The starting design was a 125-residue nanobody directed against a phage head-tail connector protein from Mycoplasma, or possibly one domain of that protein.

Target sequence: MEYGILQPLPPNILGEWLETLKTRLAISGNYQDEILVEYIAIAHRNIWTQYYNLELDEHNIVPAENEWAYDFVTKQGTLHLAALYFSNPTETTETKNTIVDQRMLYKILGNRVFYG

Starting nanobody: QVQLVESGGGLVQTGGSLRLSCAASGRTDSIKIIGWFRQAPGKEREFVSSIFWSASYGFYANSVKGRFTISRDNAKNTVYLQMNSLKAEDTAVYYCAAALSYGGDLESPDDVDYWGQGTQVTVSS

The predicted pose of the binder on its target:
């Protein structure tokens, strides 16, 4: 169970981020909540591994006690990436939108690097 | 108005399994999070597990991680708690709990808007 499975976001954080994401995407109602919650969780992990350079080990755990775990910057980066996943489910890395979105993510996240 | 009815409690030996059910009725469209608390004799109610009403994303107290699994059946407005590898310290009255907001992480009884009546789980050696 623990290996290869993201540590769940706390319910109040995930719920708040879900509602924020739905507002950004102009989604009403809750029938897409299943996929949106999944994209938020995946995006949060990818912010840590691909932008903060967290090296995953056999535990595959984002450091929940770190000051960046749920802060405003991580929230904005996570929701930007989750919105990308929702809007481009078959996106390739070579599209023009991918290049623009990477630049926006670096502007949001700055030069954060996690050293353990 | 939301009503919660628990079932599935009983007597089971250490190492055994039990599955609790919580059927929700009434204004169930207002529920955001639903889950389980428990209260052992002489102790306060403590969080066990919860799940989003609209998504299959579950949360667990550290004492039950890996042993308990929460799930939901949207067609029946029912939430389940599968309890495996039961221990004597799991003996308690288990309460279904629902919250109408995501505020507070449902780790405190004060975050709960609706309670069920409870179902007894007894684990004997």
């Amino acid at each position: 169970m623990e290996y290869g499975i993201l540590q769940p976001l706390p319910p109040n954080i995930l719920g708040e981020w879900l509602e924020t994401l739905k507002t950004r995407l102009a989604i009403s109602g809750n029938y897409q909540d299943e996929i949106l919650v999944e994209y938020i969780a995946i995006a949060h992990r990818n912010i840590w591994t691909q932008y903060y350079n967290l090296e995953l080990d056999e535990h595959n755990i984002v450091p929940a006690e770190n000051e960046w775990a749920y802060d405003f910057v991580t929230k904005q980066g996570t929701l930007h990436l989750a919105a990308l996943y929702f809007s481009n489910p078959t996106e390739t890395t070579e599209t023009k939108n991918t290049i623009v979105d990477q630049r926006m993510l670096y502007k949001i996240l700055g030069n954060r690097v996690f050293y353990g | 108005q939301v009503q919660l009815v628990e079932s599935g409690g009983g007597l089971v030996q250490t190492g055994g399994s039990l599955r609790l059910s919580c059927a929700a009725s009434g204004r169930t469209d207002s529920i955001k999070i639903i889950g389980w608390f428990r209260q052992a004799p002489g102790k306060e109610r403590e969080f066990v597990s919860s799940i989003f009403w609209s998504a299959s994303y579950g949360f667990y107290a550290n004492s039950v991680k890996g042993r308990f699994t929460i799930s939901r059946d949207n067609a029946k407005n029912t939430v389940y708690l599968q309890m495996n590898s039961l221990k004597a310290e799991d003996t308690a009255v288990y309460y279904c709990a629902a919250a109408l907001s995501y505020g507070g992480d449902l780790e405190s009884p004060d975050d709960v808007d609706y309670w069920g009546q409870g179902t007894q789980v007894t684990v004997s050696s």

Numbering runs sequentially along each chain and follows no antibody scheme. All structures and binding changes here came from a computed assessment of each variant's interface, and none was measured.

The nanobody sat mainly on its CDR2 loop. Its Phe52, Ala55, Tyr57 and Phe59 covered a nonpolar patch formed by the target's Pro8, Pro11, Leu14, Gly15 and Val37, with Tyr57 also hydrogen bonding to the backbone of target Leu9. Nearby, binder Ser54 hydrogen bonded to target Asp33, while the Ser56 backbone and framework Arg72 engaged target Glu34. From CDR3, Tyr102 lay against the target's Gly15 and Glu19.

Each variant was built on, and compared with, the best design so far, called the reference.

## Variant 1: positions 33 and 105

The first variant changed isoleucine 33 to serine in CDR1 and aspartate 105 to threonine in CDR3. Both original residues grazed the target's Pro11, and Asp105 also brushed its Asn12. The pair was predicted to be severely damaging, and no reliable pose emerged. Losing nonpolar bulk beside the proline may have mattered, but the two effects could not be separated.

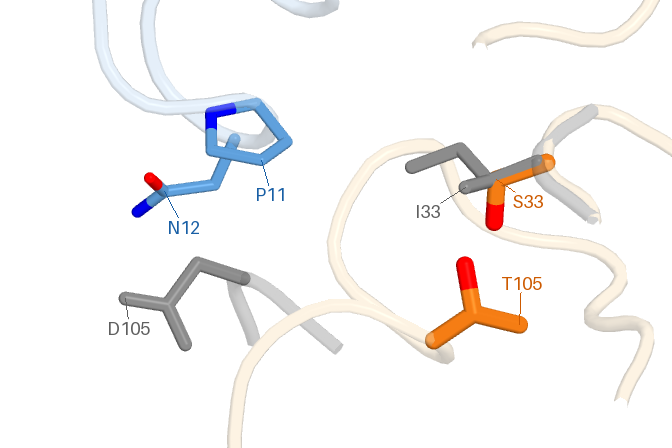
Ser33 and Thr105 overlaid on the earlier pose near target Pro11 and Asn12, with old side chains gray, new ones orange and target residues blue. The close-ups each come from a single predicted structure, whose polar contacts are dashed; a bond that most other predictions lack is treated as absent in the text.

## Variant 2: positions 33 and 59

Next, isoleucine 33 to tryptophan was paired with phenylalanine 59 to glutamate. Ile33 lay at the edge of target Pro11, and Phe59 rested on Pro8 and Pro11. A far weaker binder was expected, with no dependable placement. Tryptophan may have been too large, or a charge unwelcome against two prolines, or both.

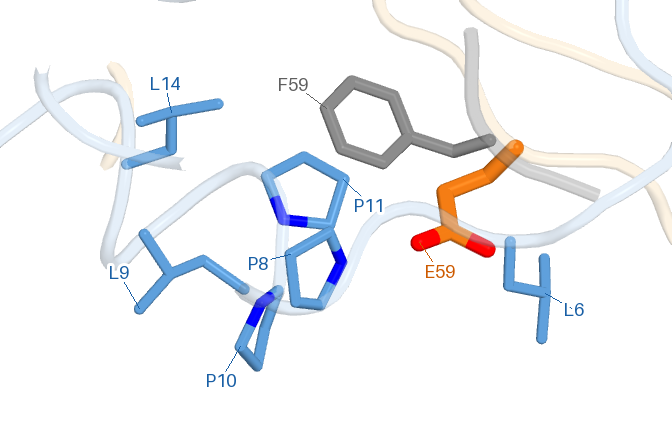
Phenylalanine 59 to glutamate, with target Leu6, Pro8 to Pro11, and Leu14.

## Variant 3: position 33

Isoleucine 33 to leucine altered only the branching of the side chain that skimmed target Pro11. It was predicted to be advantageous and became the reference. Leu33 settled against Pro11, binder Phe52 gained contact with target Leu18, and binder Asp105 formed a hydrogen bond to the backbone of target Asn12. Branching farther from the backbone probably let the same nonpolar bulk meet the proline ring more fully.

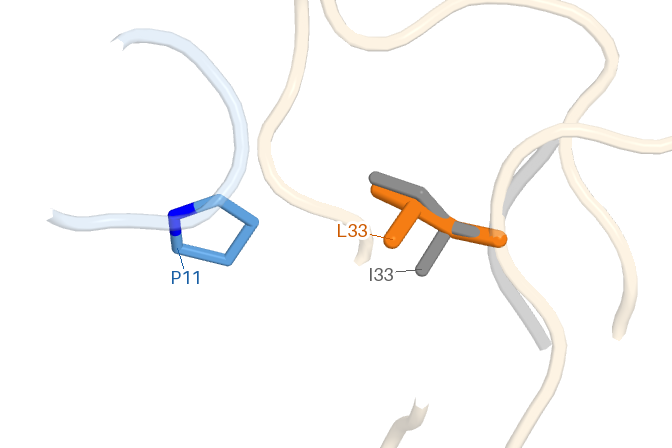
Isoleucine 33 to leucine beside target Pro11.

## Variant 4: position 99

Alanine 99 to serine changed a CDR3 residue with no consistent target contact. The mutation was predicted to be tolerated, and the reference stayed. Ser99 also lacked lasting contacts, so its hydroxyl presumably had nothing to offer the interface.

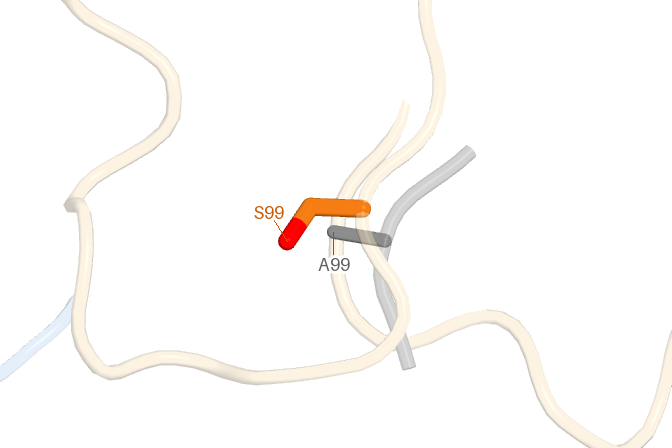
Alanine 99 to serine, with no target residue close enough to draw.

## Variant 5: position 103

Glycine 103 to serine added a side chain where CDR3 brushed target Asn12. Expected binding was essentially unchanged, and the mutation was not kept. Ser103 touched Asn12 just as lightly, while binder Asp105 lost its hydrogen bond to that residue, suggesting that the bond was dispensable.

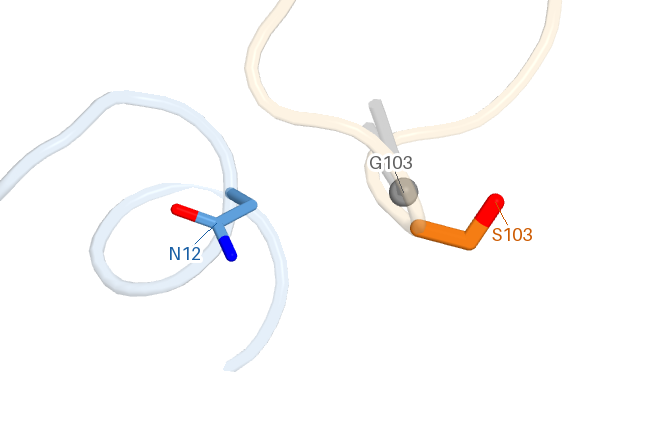
Glycine 103 to serine near target Asn12.

## Variant 6: positions 32 and 102

Lysine 32 to arginine came together with tyrosine 102 to asparagine. Lys32 had only just reached target Glu19, and Tyr102 lay on target Gly15. This variant was expected to be a much weaker binder and could not be placed with confidence. Glycine leaves a flat spot on a helix that an aromatic ring can cover, so losing the ring was a plausible cause, though arginine could have contributed.

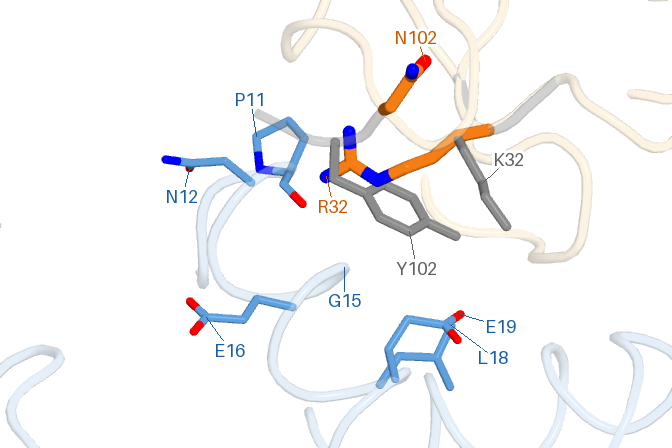
Arg32 and Asn102 overlaid on the earlier pose, with target residues including Gly15 and Glu19.

## Variant 7: position 33

Leucine 33 to phenylalanine enlarged the side chain resting on target Pro11. The prediction was a weaker binder, so leucine remained. Phe33 still met Pro11, but binder Phe52 and Asp105 both lost contact with it, and the Asp105 hydrogen bond disappeared. The ring seemed to crowd its neighbors off the proline.

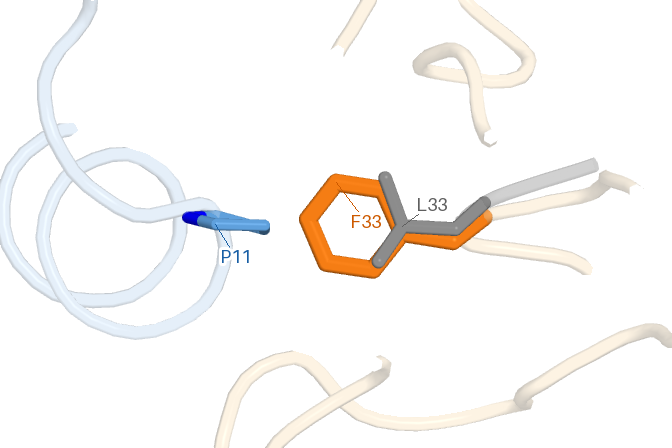
Leucine 33 to phenylalanine beside target Pro11.

## Variant 8: position 54

Serine 54 to glycine removed a side chain that lay against the target's Asn30 and Asp33 and hydrogen bonded to the latter. The mutation was predicted to be damaging and was dropped. Gly54 only skimmed target Asn30, Asp33 and Glu34. Lost contact area or a looser CDR2 loop could explain the decline.

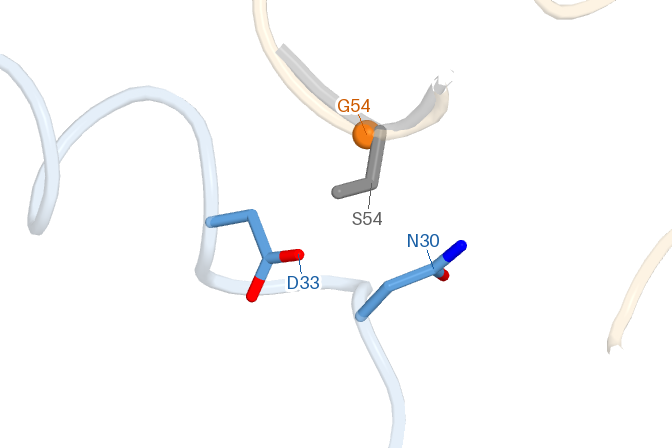
Serine 54 to glycine, with target Asn30 and Asp33.

## Variant 9: positions 56 and 57

This variant combined serine 56 to glycine with tyrosine 57 to phenylalanine. In the reference, the Ser56 backbone hydrogen bonded to target Glu34, and Tyr57 covered target Leu14 and Val37. Weaker binding was expected, and neither mutation was retained. Phe57 kept both contacts and added target Pro8, whereas Gly56 had no stable contact. That pointed toward the lost Glu34 bond as the cause, without proving it.

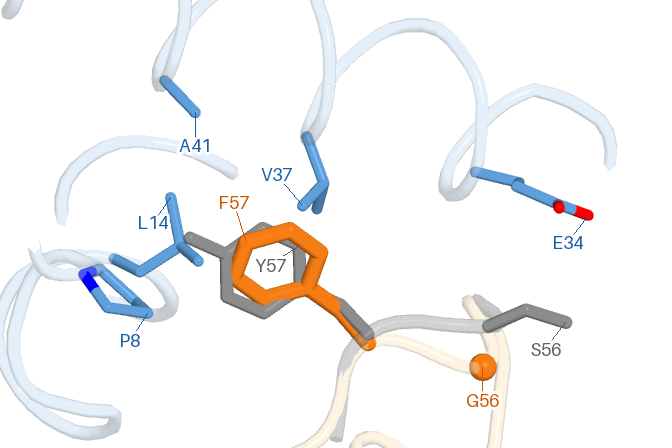
Gly56 and Phe57, with target Pro8, Leu14, Glu34, Val37 and Ala41.

## Variant 10: positions 32 and 55

Lysine 32 to glycine was tried with alanine 55 to threonine. Lys32 lightly touched target Glu19, while Ala55 nestled against the target's Asp33, Glu34 and Val37. The combination was predicted to be highly damaging and gave no trustworthy pose. Threonine may not have fitted the alanine's niche, or glycine may have loosened CDR1.

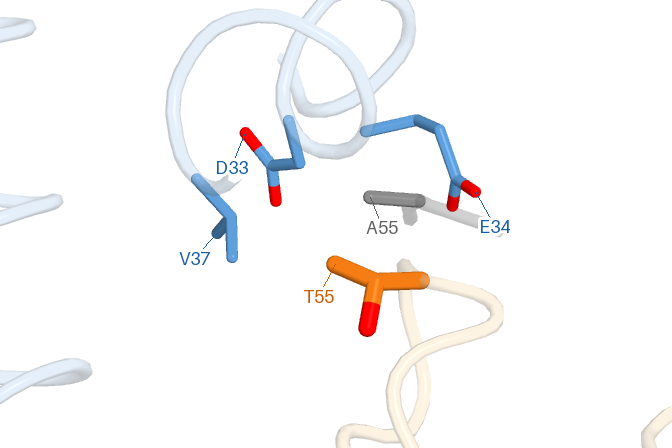
Alanine 55 to threonine, with target Asp33, Glu34 and Val37.

## Variant 11: positions 33 and 57

Leucine 33 to glutamine and tyrosine 57 to serine changed the residues covering target Pro11 and target Leu14 and Val37, respectively. A much weaker binder was expected, and its position was uncertain. Both mutations put polar groups against nonpolar surface, a likely penalty that could not be assigned to either alone.

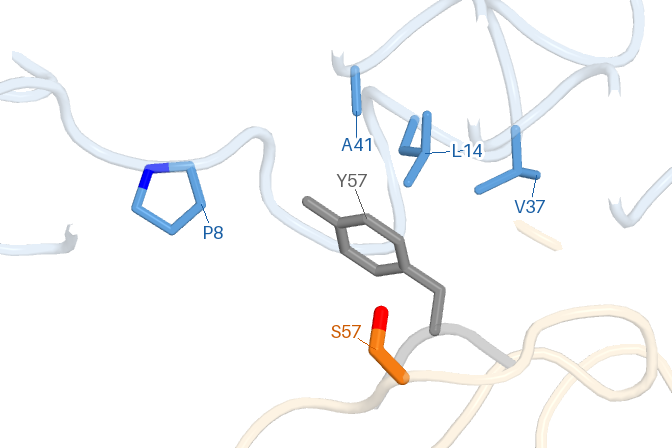
Ser57 overlaid on the earlier pose, with target Pro8, Leu14, Val37 and Ala41.

## Variant 12: positions 52 and 57

Phenylalanine 52 to isoleucine accompanied tyrosine 57 to leucine. Phe52 spanned the target's Pro11, Leu14, Gly15, Leu18 and Val37, sharing Leu14 and Val37 with Tyr57. The pair was predicted to be very damaging, leaving no convincing pose. Both replacements were nonpolar, so shape probably mattered, perhaps especially the flat ring at 52.

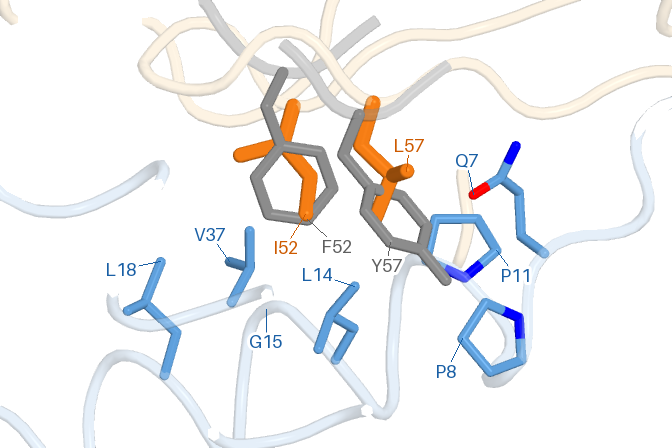
Ile52 and Leu57, with target residues including Pro11, Leu14, Gly15, Leu18 and Val37.

## Variant 13: positions 59 and 102

Here phenylalanine 59 to isoleucine was joined by tyrosine 102 to proline. The original rings lay on target Pro11 and Gly15, respectively. Predicted binding fell steeply, and no clear arrangement was found. Either missing ring could have been responsible, and proline may also have bent CDR3.

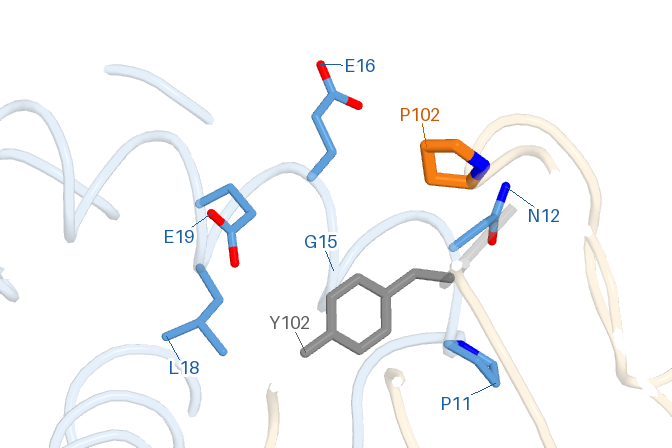
Tyrosine 102 to proline, with target residues including Gly15, Leu18 and Glu19.

## Variant 14: position 54

Serine 54 to tyrosine put a large ring where serine had touched target Asn30 and hydrogen bonded to target Asp33. It was predicted to be tolerated, without improving on the reference. Tyr54 lay against both residues but made no hydrogen bond, and binder Asp105 lost its bond to target Asn12. Taken with the glycine result, this suggested that position 54 needed a side chain making contact more than that particular bond.

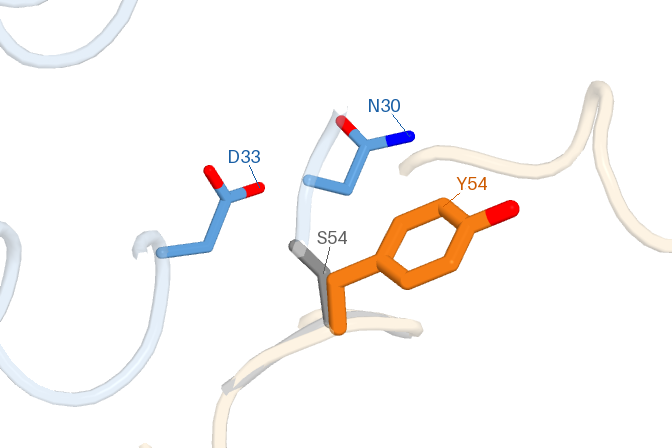
Serine 54 to tyrosine, with target Asn30 and Asp33.

## Variant 15: position 52

Phenylalanine 52 to tryptophan enlarged the ring that reached across the target's Pro11, Leu14, Gly15, Leu18 and Val37. This mutation alone was predicted to be severely damaging, and the complex had no reliable pose. The site apparently fitted phenylalanine closely, with little room for a second ring.

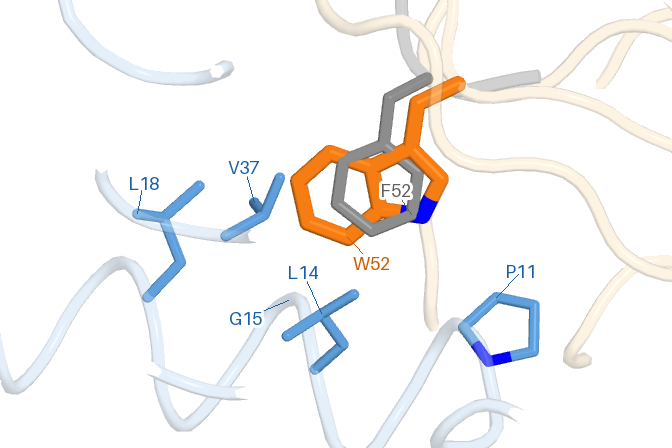
Phenylalanine 52 to tryptophan, with target Pro11, Leu14, Gly15, Leu18 and Val37.

## Variant 16: positions 59 and 105

Phenylalanine 59 to tyrosine was combined with aspartate 105 to glycine. Phe59 rested on target Pro11, and Asp105 contacted target Pro11 and Asn12, hydrogen bonding to the latter's backbone. The variant was expected to be a stronger binder and became the reference.

Tyr59 extended along target Pro8 through Pro11 and hydrogen bonded to the Leu9 backbone. Gly105 only brushed its former partners, and binder Phe52 lost contact with target Leu18 and Val37. Tyrosine plausibly suited this loop by offering a ring to the prolines and a hydroxyl to the exposed backbone, although removing the aspartate may also have helped.

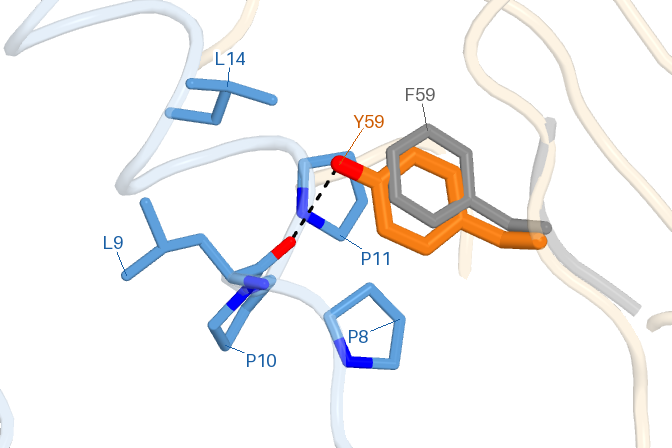
Phenylalanine 59 to tyrosine, with target Pro8 to Pro11 and Leu14.

## Variant 17: positions 57 and 103

Tyrosine 57 to valine was paired with glycine 103 to serine. Tyr57 now touched the target's Pro8, Leu14, Val37 and Ala41, while Gly103 grazed target Asn12. The pair was predicted to be advantageous, and both mutations were carried forward.

Val57 kept the Leu14 and Val37 contacts, Ser103 remained peripheral, and binder Ser56 gained another hydrogen bond to target Glu34. A compact nonpolar residue may have let CDR2 settle closer. Ser103 had been neutral in an earlier background, making valine the likelier contributor, but valine was never tested alone.

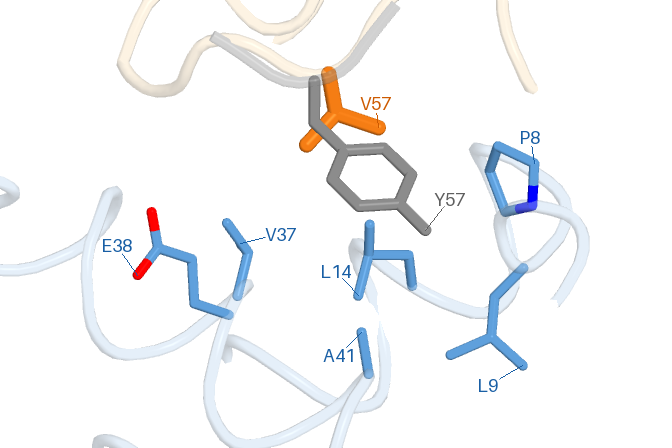
Tyrosine 57 to valine, with target residues including Pro8, Leu14, Val37 and Ala41.

## The final design and the target's preferences

Variant 17 was the best design overall, carrying Leu33, Val57, Tyr59, Ser103 and Gly105. Its interface was modelled with confidence, and it was expected to be a far stronger binder than the start.

Final nanobody: QVQLVESGGGLVQTGGSLRLSCAASGRTDSIKLIGWFRQAPGKEREFVSSIFWSASVGYYANSVKGRFTISRDNAKNTVYLQMNSLKAEDTAVYYCAAALSYSGGLESPDDVDYWGQGTQVTVSS

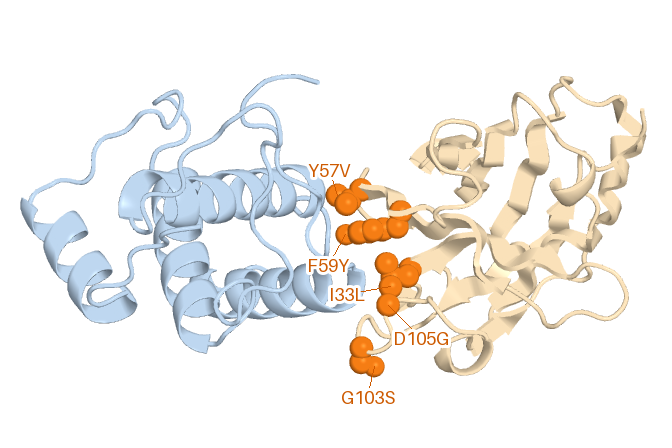
The final complex, with the target pale blue, the nanobody pale orange and side chains differing from the start as orange spheres.

The predictions favored closely fitted nonpolar cover for the target's Pro11, Leu14, Gly15 and Val37. On the binder, that meant leucine at 33 and phenylalanine at 52, where larger rings fared worse. The best design also had compact Ala55 and Val57 against target Val37, and Tyr102 over target Gly15, although changes at these positions were only tried in pairs.

Around that core, the predictions favored polar partners: binder Tyr59 for the target's Leu9 backbone, and Ser56 and the unvaried Arg72 for target Glu34. Position 54 accepted serine or tyrosine against target Asn30 and Asp33, while 99 and 103 tolerated serine and 105 needed no side chain in the best design.

The predictions argued against oversized rings at 33 and 52, glycine at 54 and, less certainly, glycine at 56, polar replacements on the nonpolar patch, and removal of the rings at 52, 59 and 102.